An exposed phenylalanine, its aromatic ring set among charged and polar loop residues, marks the binding site on this target, a pentapeptide repeat-containing protein from Actinomycetes (possibly a single domain of it).

Target sequence: MSEARQEERRFFRDDWYGEEVTGRHYVRCEFHEVDLSEAVTRNSVFTDCVFGNVRFNASRHTDSAFTGCTFKRCSFFDAEFTGCKLVGATFTECGLRPLRVSGGDWSFAGLAGADLRSVTFQGVRMREADLTGADCAGAVFADV

Starting 84-residue minibinder: MAEQLNRLLDRNAALARQGNDPPGVDAVGREALALFPRASTDKEQRKAQLLARQIIFVQEDALRAQGRDPDENDVVRRLRAFLA

Structure prediction before any mutation:
């Protein structure tokens, strides 16, 4: 299987700190206890992946997709998503503050119960995103 | 060294989810400040800076929730000086 595309792989405690992930495809992969702090994704696609206890701290994502992905107990402190597709992605027990999102498509994203204070969504399609019980005090939703 | 920084990142994240515990965040900040002089590689220095920003964010949020001024908190001031 080429390095550009990986399916049904399990990454456990991998250190991807500061890594550049460009033009990669991951399908039905699992990432557990992976450090993606300060990582950069560009033009990369994650389809139906599970992320458990992953650090996305200060990570930067451009023109990438996380379609149907599940994020459990992940940290998104100071993370940024630009032009990204997170269609149907769900976030459970994640630290989302402060997260900045500009452009892209977060339709059907599962954000129920999330603490979204200090989170910004700018120019993002968010049709039917689930915000049930989320704390949106001070959150920014501009051109949404 | 990376392990110690990572443990503090995770403890600080847990404090953020718990909320409203300035003494707990002060403790994490003091441990971080003690570690920072030993951050010798570029990666360690970048992680130290990330941790400092994360601790400041969590402590400012917790102090403001109690009506307190973060600029008067010793740990916040020292971490800001570290980042300057």
């Amino acid at each position: 299987m080429s390095e550009a595309r990986q399916e049904e792989r399990r990454f456990f405690r991998d250190d991807w700190y500061g890594e550049e992930v460009t033009g990669r495809h991951y399908v039905r992969c699992e990432f557990h206890e992976v450090d993606l702090s300060e990582a950069v994704t560009r033009n990369s696609v994650f389809t139906d992946c599970v992320f458990g206890n992953v650090r996305f701290n200060a990570s930067r994502h451009t023109d990438s997709a996380f379609t149907g992905c599940t994020f459990k107990r992940c940290s998104f402190f100071d993370a940024e998503f630009t032009g990204c597709k997170l269609v149907g992605a769900t976030f459970t027990e994640c630290g989302l503050r402060p997260l900045r999102v500009s452009g892209g498509d977060w339709s059907f994203a599962g954000l129920a119960g999330a603490d979204l204070r200090s989170v910004t969504f700018q120019g993002v399609r968010m049709r039917e995103a689930d915000l049930t019980g989320a704390d949106c005090a001070g959150a920014v939703f501009a051109d949404v | 060294m990376a392990e110690q920084l990572n443990r503090l990142l995770d403890r600080n994240a847990a404090l953020a989810r718990q909320g409203n515990d300035p003494p707990g965040v002060d403790a994490v900040g003091r441990e971080a400040l003690a570690l920072f002089p030993r951050a010798s590689t570029d990666k360690e220095q970048r992680k130290a800076q990330l941790l400092a920003r994360q601790i400041i964010f969590v402590q400012e949020d917790a102090l403001r929730a109690q009506g307190r001024d973060p600029d008067e908190n010793d740990v916040v001031r020292r971490l800001r000086a570290f980042l300057a």

All structures and outcomes here are model predictions, and none has been checked by experiment.

That phenylalanine is target Phe77, and binder residues Leu50, Arg53, Gln54 and Phe57, all on helix 3, gather around it. Further along this helix, Lys43 and Lys47 pair with target Asp15 and Asp35, while Asp61 pairs with target Arg97. From helix 1, Asn6 and Asp10 reach target Arg55. Mutations are always in the binder, and each mutant is built on the running best, initially the starting design.

## Mutant 1

Problem: What does Asp10Thr + Phe57Trp + Asp61Glu do to predicted binding?

Solution: It becomes much weaker. Trp57 keeps the old ring's contacts, and both it and Glu61 reach target Ser118. However, Thr10 only grazes target Arg55 where aspartate formed a salt bridge, and Arg53 loses its bridge to target Asp78. These lost charge pairs may outweigh the additions.

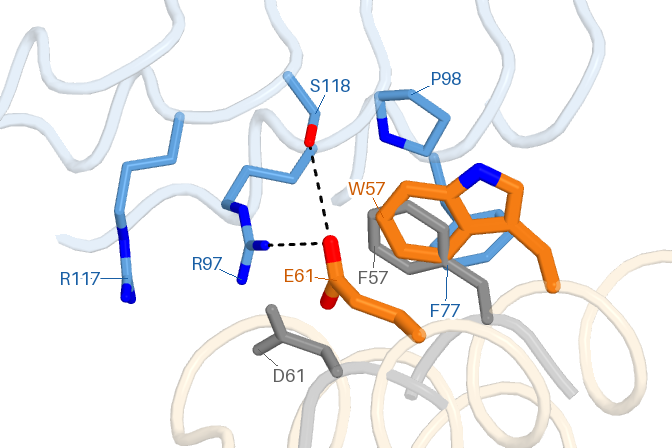
Phe57Trp + Asp61Glu near target Phe77, Arg97 and Ser118, with old side chains gray, new ones orange and target residues blue. These views use one predicted model apiece and draw its polar contacts as dashes; only those that persist from model to model count as bonds in the text.

## Mutant 2

Problem: Can hydrophobic residues replace basic ones on helix 3, as in Arg46Ile + Lys47Trp + Arg53Phe?

Solution: The predicted loss is large, and the binder cannot be placed reliably. Lys47 and Arg53 each combined a salt bridge with packing against a target ring. Their replacements could pack but cannot pair with an aspartate, a plausible cause.

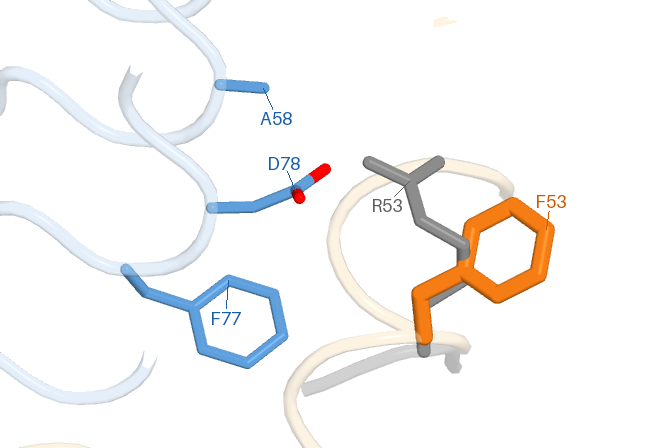
Arg53Phe overlaid on the earlier pose, beside target Phe77 and Asp78.

## Mutant 3

Problem: How does helix 3 take Leu50Gly + Arg53Pro + Asp61Met?

Solution: This is a far poorer predicted binder, with no dependable pose. Glycine removes the side chain that lay against target Asn57 and Phe77, and the bridges to target Asp78 and Arg97 become impossible. Glycine and proline also tend to destabilize helices.

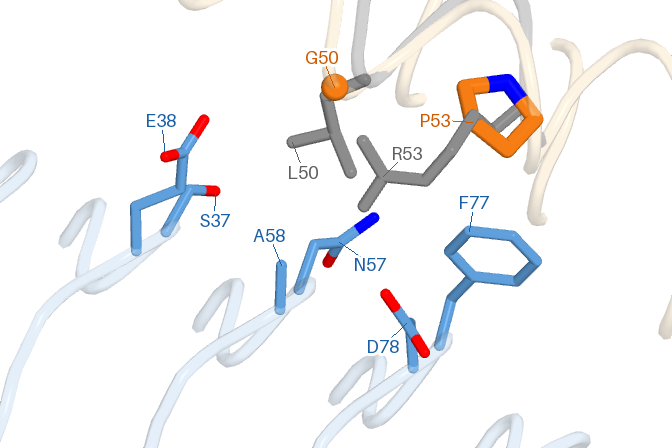
Leu50Gly + Arg53Pro overlaid on the earlier pose, near target Asn57, Phe77 and Asp78.

## Mutant 4

Problem: What follows from Asn6Glu + Arg53Ala + Phe57Ile?

Solution: Predicted binding is much weaker, and the pose is uncertain. Glu6 could in principle pair with target Arg55, but the other mutations shrink side chains that covered target Phe77 and remove the partner of target Asp78.

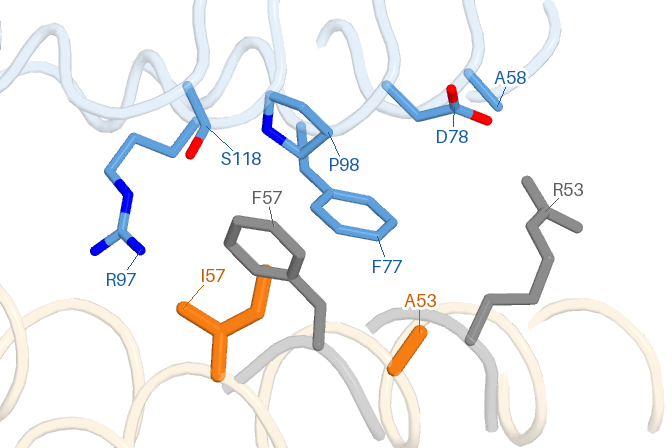
Phe57Ile + Arg53Ala near target Phe77, Asp78 and Pro98.

## Mutant 5

Problem: Is Lys43Ile + Lys47Glu + Asp61Glu, which makes helix 3 more negative, an improvement?

Solution: It is far inferior by the score. Ile43 abandons target Asp15 and Tyr17, and Glu47 puts a negative charge beside target Asp35, its former partner. The binder shifts: Glu47 pairs with target Arg55, displacing Asp10, and Arg46 takes over the target aspartates. The new pairs apparently do not compensate.

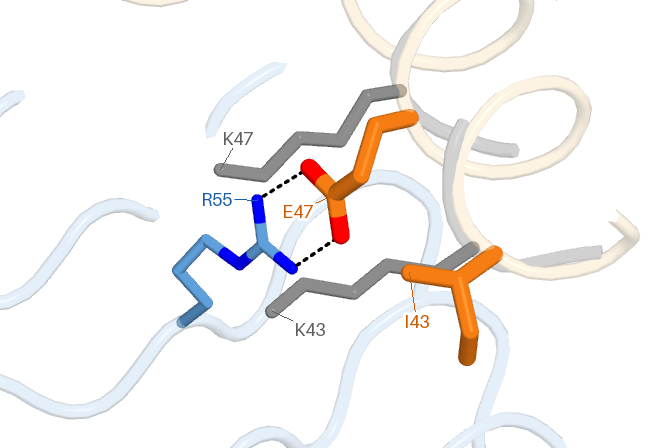
Lys47Glu + Lys43Ile with target Arg55, the old binder overlaid on the new pose.

## Mutant 6

Problem: How does Arg46Tyr + Leu50Gln + Phe57Lys fare?

Solution: A large predicted loss results, with no trustworthy placement. Arg46 had rested on target Tyr17, and Leu50 and Phe57 on target Phe77. Polar replacements probably cover Phe77 poorly, and Lys57 would bring positive charge toward target Arg97.

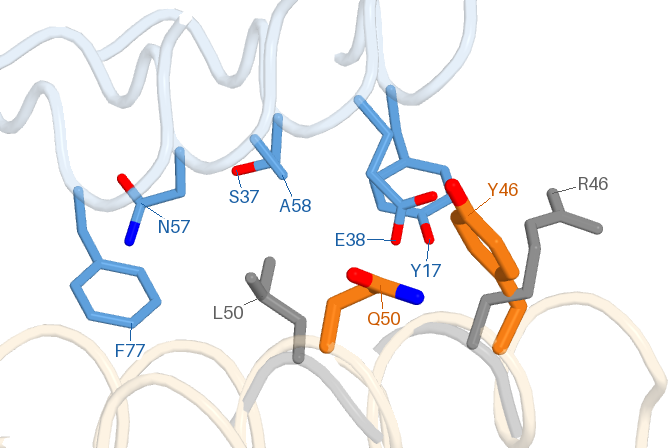
Leu50Gln + Arg46Tyr overlaid on the earlier pose, near target Tyr17, Asn57 and Phe77.

## Mutant 7

Problem: What happens when Arg46Tyr + Arg53Glu + Phe57Arg redistributes the charges of helix 3?

Solution: Predicted binding is far weaker, and no reliable pose emerges. In the old arrangement, Glu53 would face target Asp78 and Arg57 would face target Arg97, so repulsion is a likely contributor.

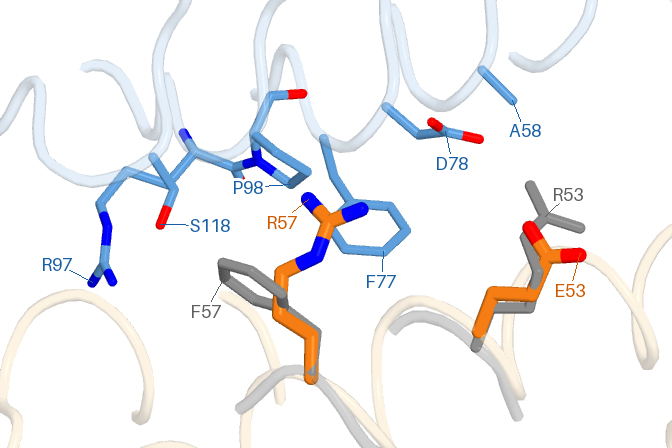
Phe57Arg + Arg53Glu overlaid on the earlier pose, near target Phe77, Asp78 and Arg97.

## Mutant 8

Problem: Does Lys43Arg + Lys47Tyr + Phe57Leu help or hurt?

Solution: The mutant is a much poorer predicted binder. Arg43 preserves the lysine's contacts, but Tyr47 offers target Asp35 a hydrogen bond in place of a salt bridge, and Leu57 falls short of target Pro98. Either could matter, although new contacts elsewhere leave the size of the loss hard to explain.

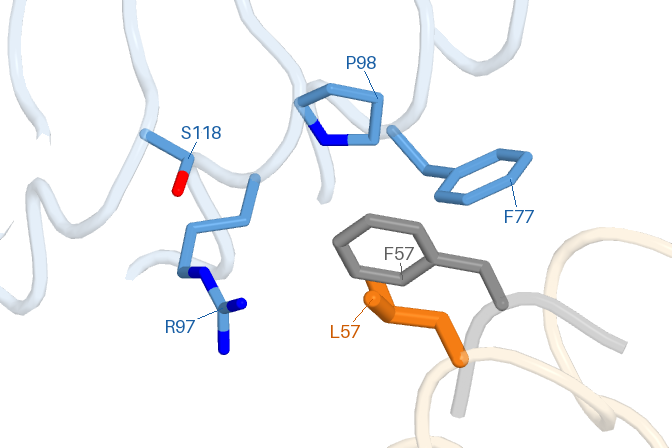
Phe57Leu beside target Phe77, Arg97 and Pro98.

## Mutant 9

Problem: What is the effect of Asn6Asp + Arg53Leu + Gln54Val?

Solution: Predicted binding is weaker. Leu53 and Val54 still touch target Phe77, but the salt bridge to target Asp78 and the hydrogen bond to target Asn57 are gone. Asp6 stays against target Arg55 while coming close to the like charge of target Asp35.

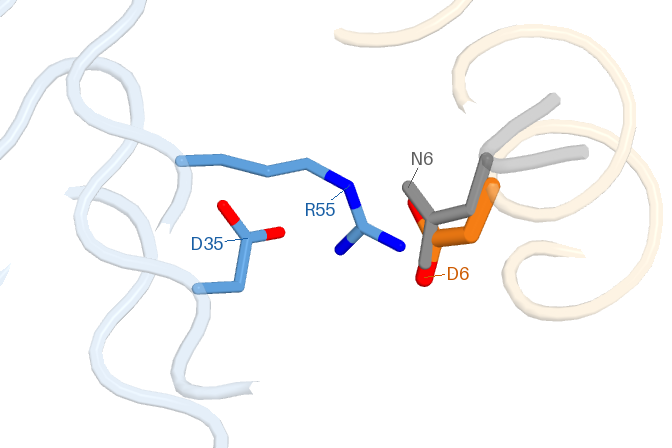
Asn6Asp between target Asp35 and Arg55.

## Mutant 10

Problem: How does Asp10Val + Arg17Ala + Gln54Ile compare with the running best?

Solution: It is greatly inferior by the score. Ile54 packs against target Asn57 and Phe77, but helix 1 loosens: Val10 and Asn6 leave target Arg55, and Ala17 lacks the arginine's faint touch on target Glu93. Lys47 also loses target Asp35, so the cause may lie away from position 54.

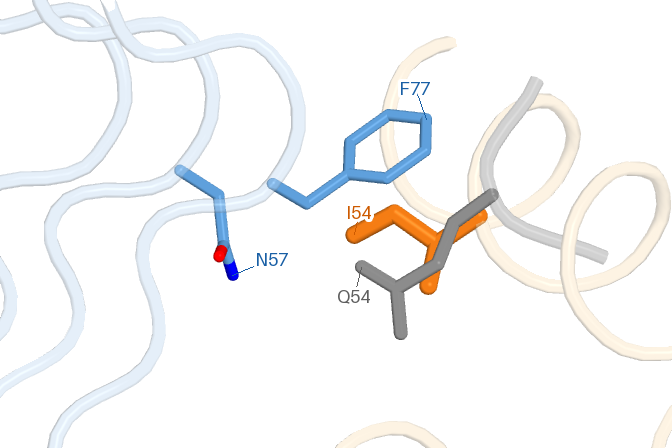
Gln54Ile beside target Asn57 and Phe77.

## Mutant 11

Problem: What comes of Asn6Lys + Leu9Ile + Arg53Tyr?

Solution: There is a large predicted loss. Ile9 gains contact with target Arg55, but Lys6 sets a positive charge beside that arginine. Tyr53 lies against target Phe77 and Asp78 without the salt bridge, and Lys47 switches from target Asp35 to Asp15. Poorer charge matching seems the likeliest explanation.

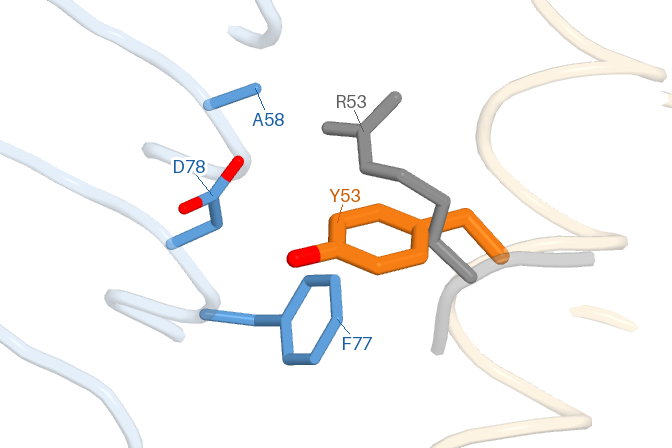
Arg53Tyr beside target Phe77 and Asp78.

## Mutant 12

Problem: Where does Gln54Met + Val58Leu + Asp61Ser leave the design?

Solution: Predicted binding is stronger, and this becomes the running best. Met54 trades the hydrogen bond to target Asn57 for packing against both Asn57 and Phe77, which may suit its flexible, nonpolar chain. Ser61 holds target Arg97 by a hydrogen bond instead of a salt bridge, and position 58 still makes no lasting contact. No single mutation can be credited.

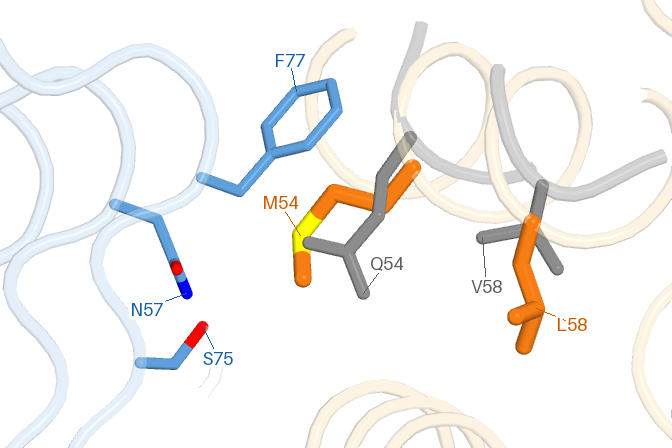
Gln54Met + Val58Leu near target Asn57, Ser75 and Phe77.

## Mutant 13

Problem: What does Asp10Thr + Arg17Met + Leu50Val do to the running best?

Solution: It makes a far poorer predicted binder. Met17 packs against target Glu93 and Cys94, but Thr10 has only a hydrogen bond to target Arg55. The shorter Val50 meets target Glu38 instead of Asn57 and Phe77, and Met54 loses target Asn57 too, suggesting a looser center.

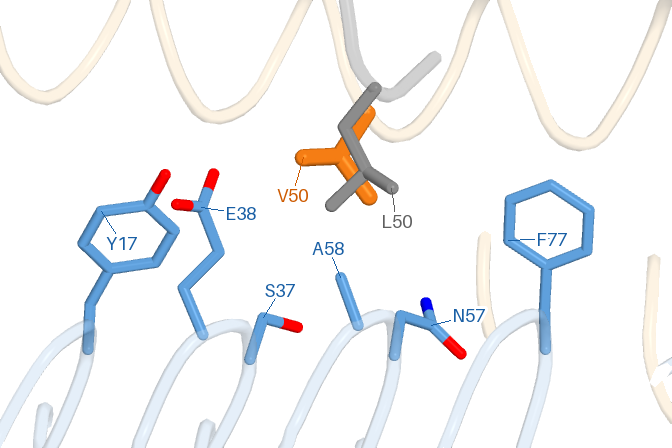
Leu50Val among target Glu38, Asn57 and Phe77.

## Mutant 14

Problem: How does exchanging charged side chains for neutral ones in Asp10Leu + Arg17Tyr + Arg46Val turn out?

Solution: Predicted binding is much weaker. Binder Tyr17 spreads over target Arg73, Glu93 and Cys94, Val46 packs against target Tyr17, and Leu10 against target Asn53 and Arg55. Yet Arg55 loses its salt bridge and its contact with Asn6, which extra packing apparently cannot replace.

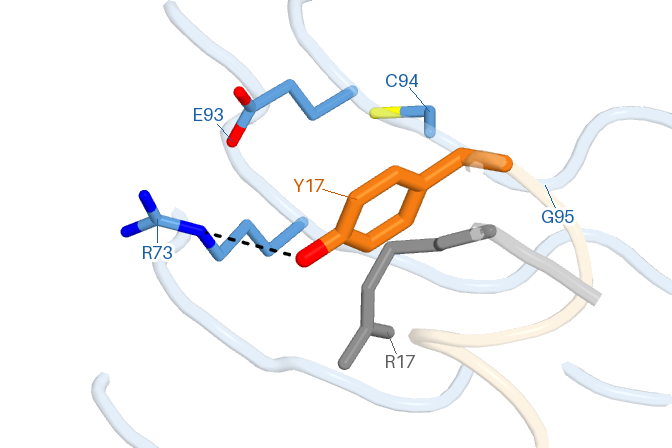
Arg17Tyr near target Arg73, Glu93 and Cys94.

## Mutant 15

Problem: What about Asn6Leu + Met54Gln + Phe57Leu, which restores the original residue at 54?

Solution: The predicted loss is large. Leu6 stays on target Arg55, and Gln54 hydrogen-bonds to target Asn57 and the Phe77 backbone. But the binder shifts, Leu57 misses target Arg97, and Leu50 leaves target Asn57 and Phe77. The missing aromatic ring may have helped fix the pose.

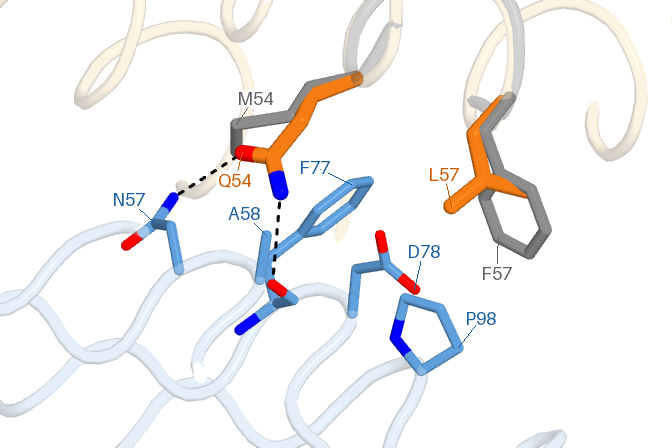
Phe57Leu + Met54Gln near target Asn57, Phe77 and Pro98, the old binder overlaid on the new pose.

## Mutant 16

Problem: What is the result of Leu9Ala + Gly24Ala + Glu72Gln, in helix 1, helix 2 and a loop respectively?

Solution: It brings a predicted gain and becomes the running best. None of these positions holds a steady target contact before or after, so the effect appears indirect. Arg17 now packs against target Glu93, and Leu50 adds target Ala58. Ala24 may steady its helix, but the contacts do not establish a cause.

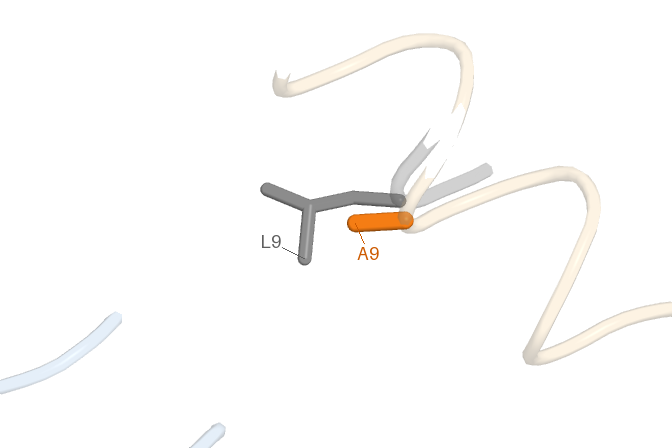
Leu9Ala, with no target residue close enough to draw.

## Mutant 17

Problem: How do the small polar residues of Asn6Asp + Arg17Ser + Lys47Asn perform?

Solution: The mutant is far inferior by the score, and its placement is unreliable. Asn47 cannot form the lysine's salt bridge to target Asp35, Asp6 may repel that same aspartate, and Ser17 is probably too short to reach target Glu93.

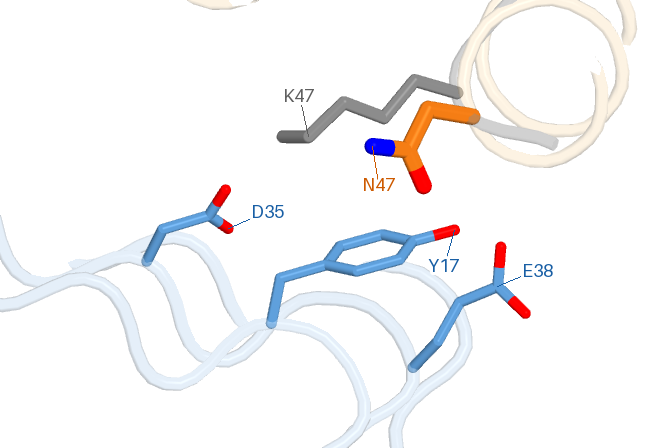
Lys47Asn overlaid on the earlier pose, near target Tyr17 and Asp35.

## The design and its target

The best design is mutant 16, which adds Leu9Ala + Gly24Ala + Glu72Gln to Gln54Met + Val58Leu + Asp61Ser. It is a far better predicted binder than the start, with a confidently modelled interface.

Final sequence: MAEQLNRLADRNAALARQGNDPPAVDAVGREALALFPRASTDKEQRKAQLLARMIIFLQESALRAQGRDPDQNDVVRRLRAFLA

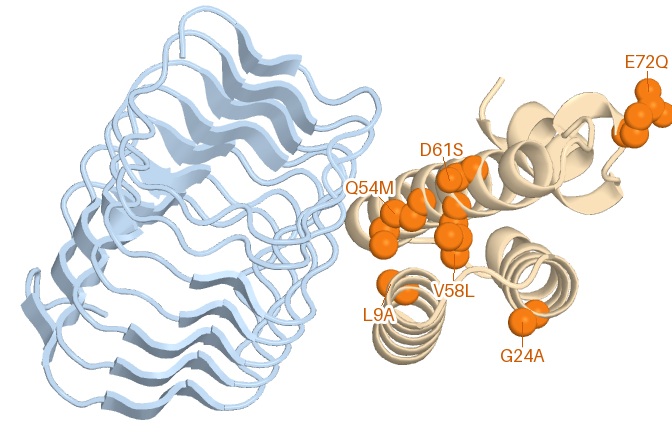
The final complex, target pale blue and binder pale orange, with side chains that differ from the start as orange spheres.

Because mutations always came in groups, lessons about single positions are inferences. The predictions favor nonpolar cover for target Phe77 and its neighbors, supplied by leucine at binder position 50, methionine at 54 and phenylalanine at 57.

Around that center they favor matched charges: basic residues at 43, 47 and 53 for target Asp15, Asp35 and Asp78, with long chains that also pack against target Tyr17 or Phe77, and aspartate at 10 for target Arg55. Neutral asparagine suits position 6, near target charges of both signs, and serine suffices at 61 for target Arg97.

The predictions argue against placing like charges together, putting glycine or proline in helix 3, shrinking Leu50 or Phe57, and giving up the salt bridges at 10, 47 or 53 for extra packing.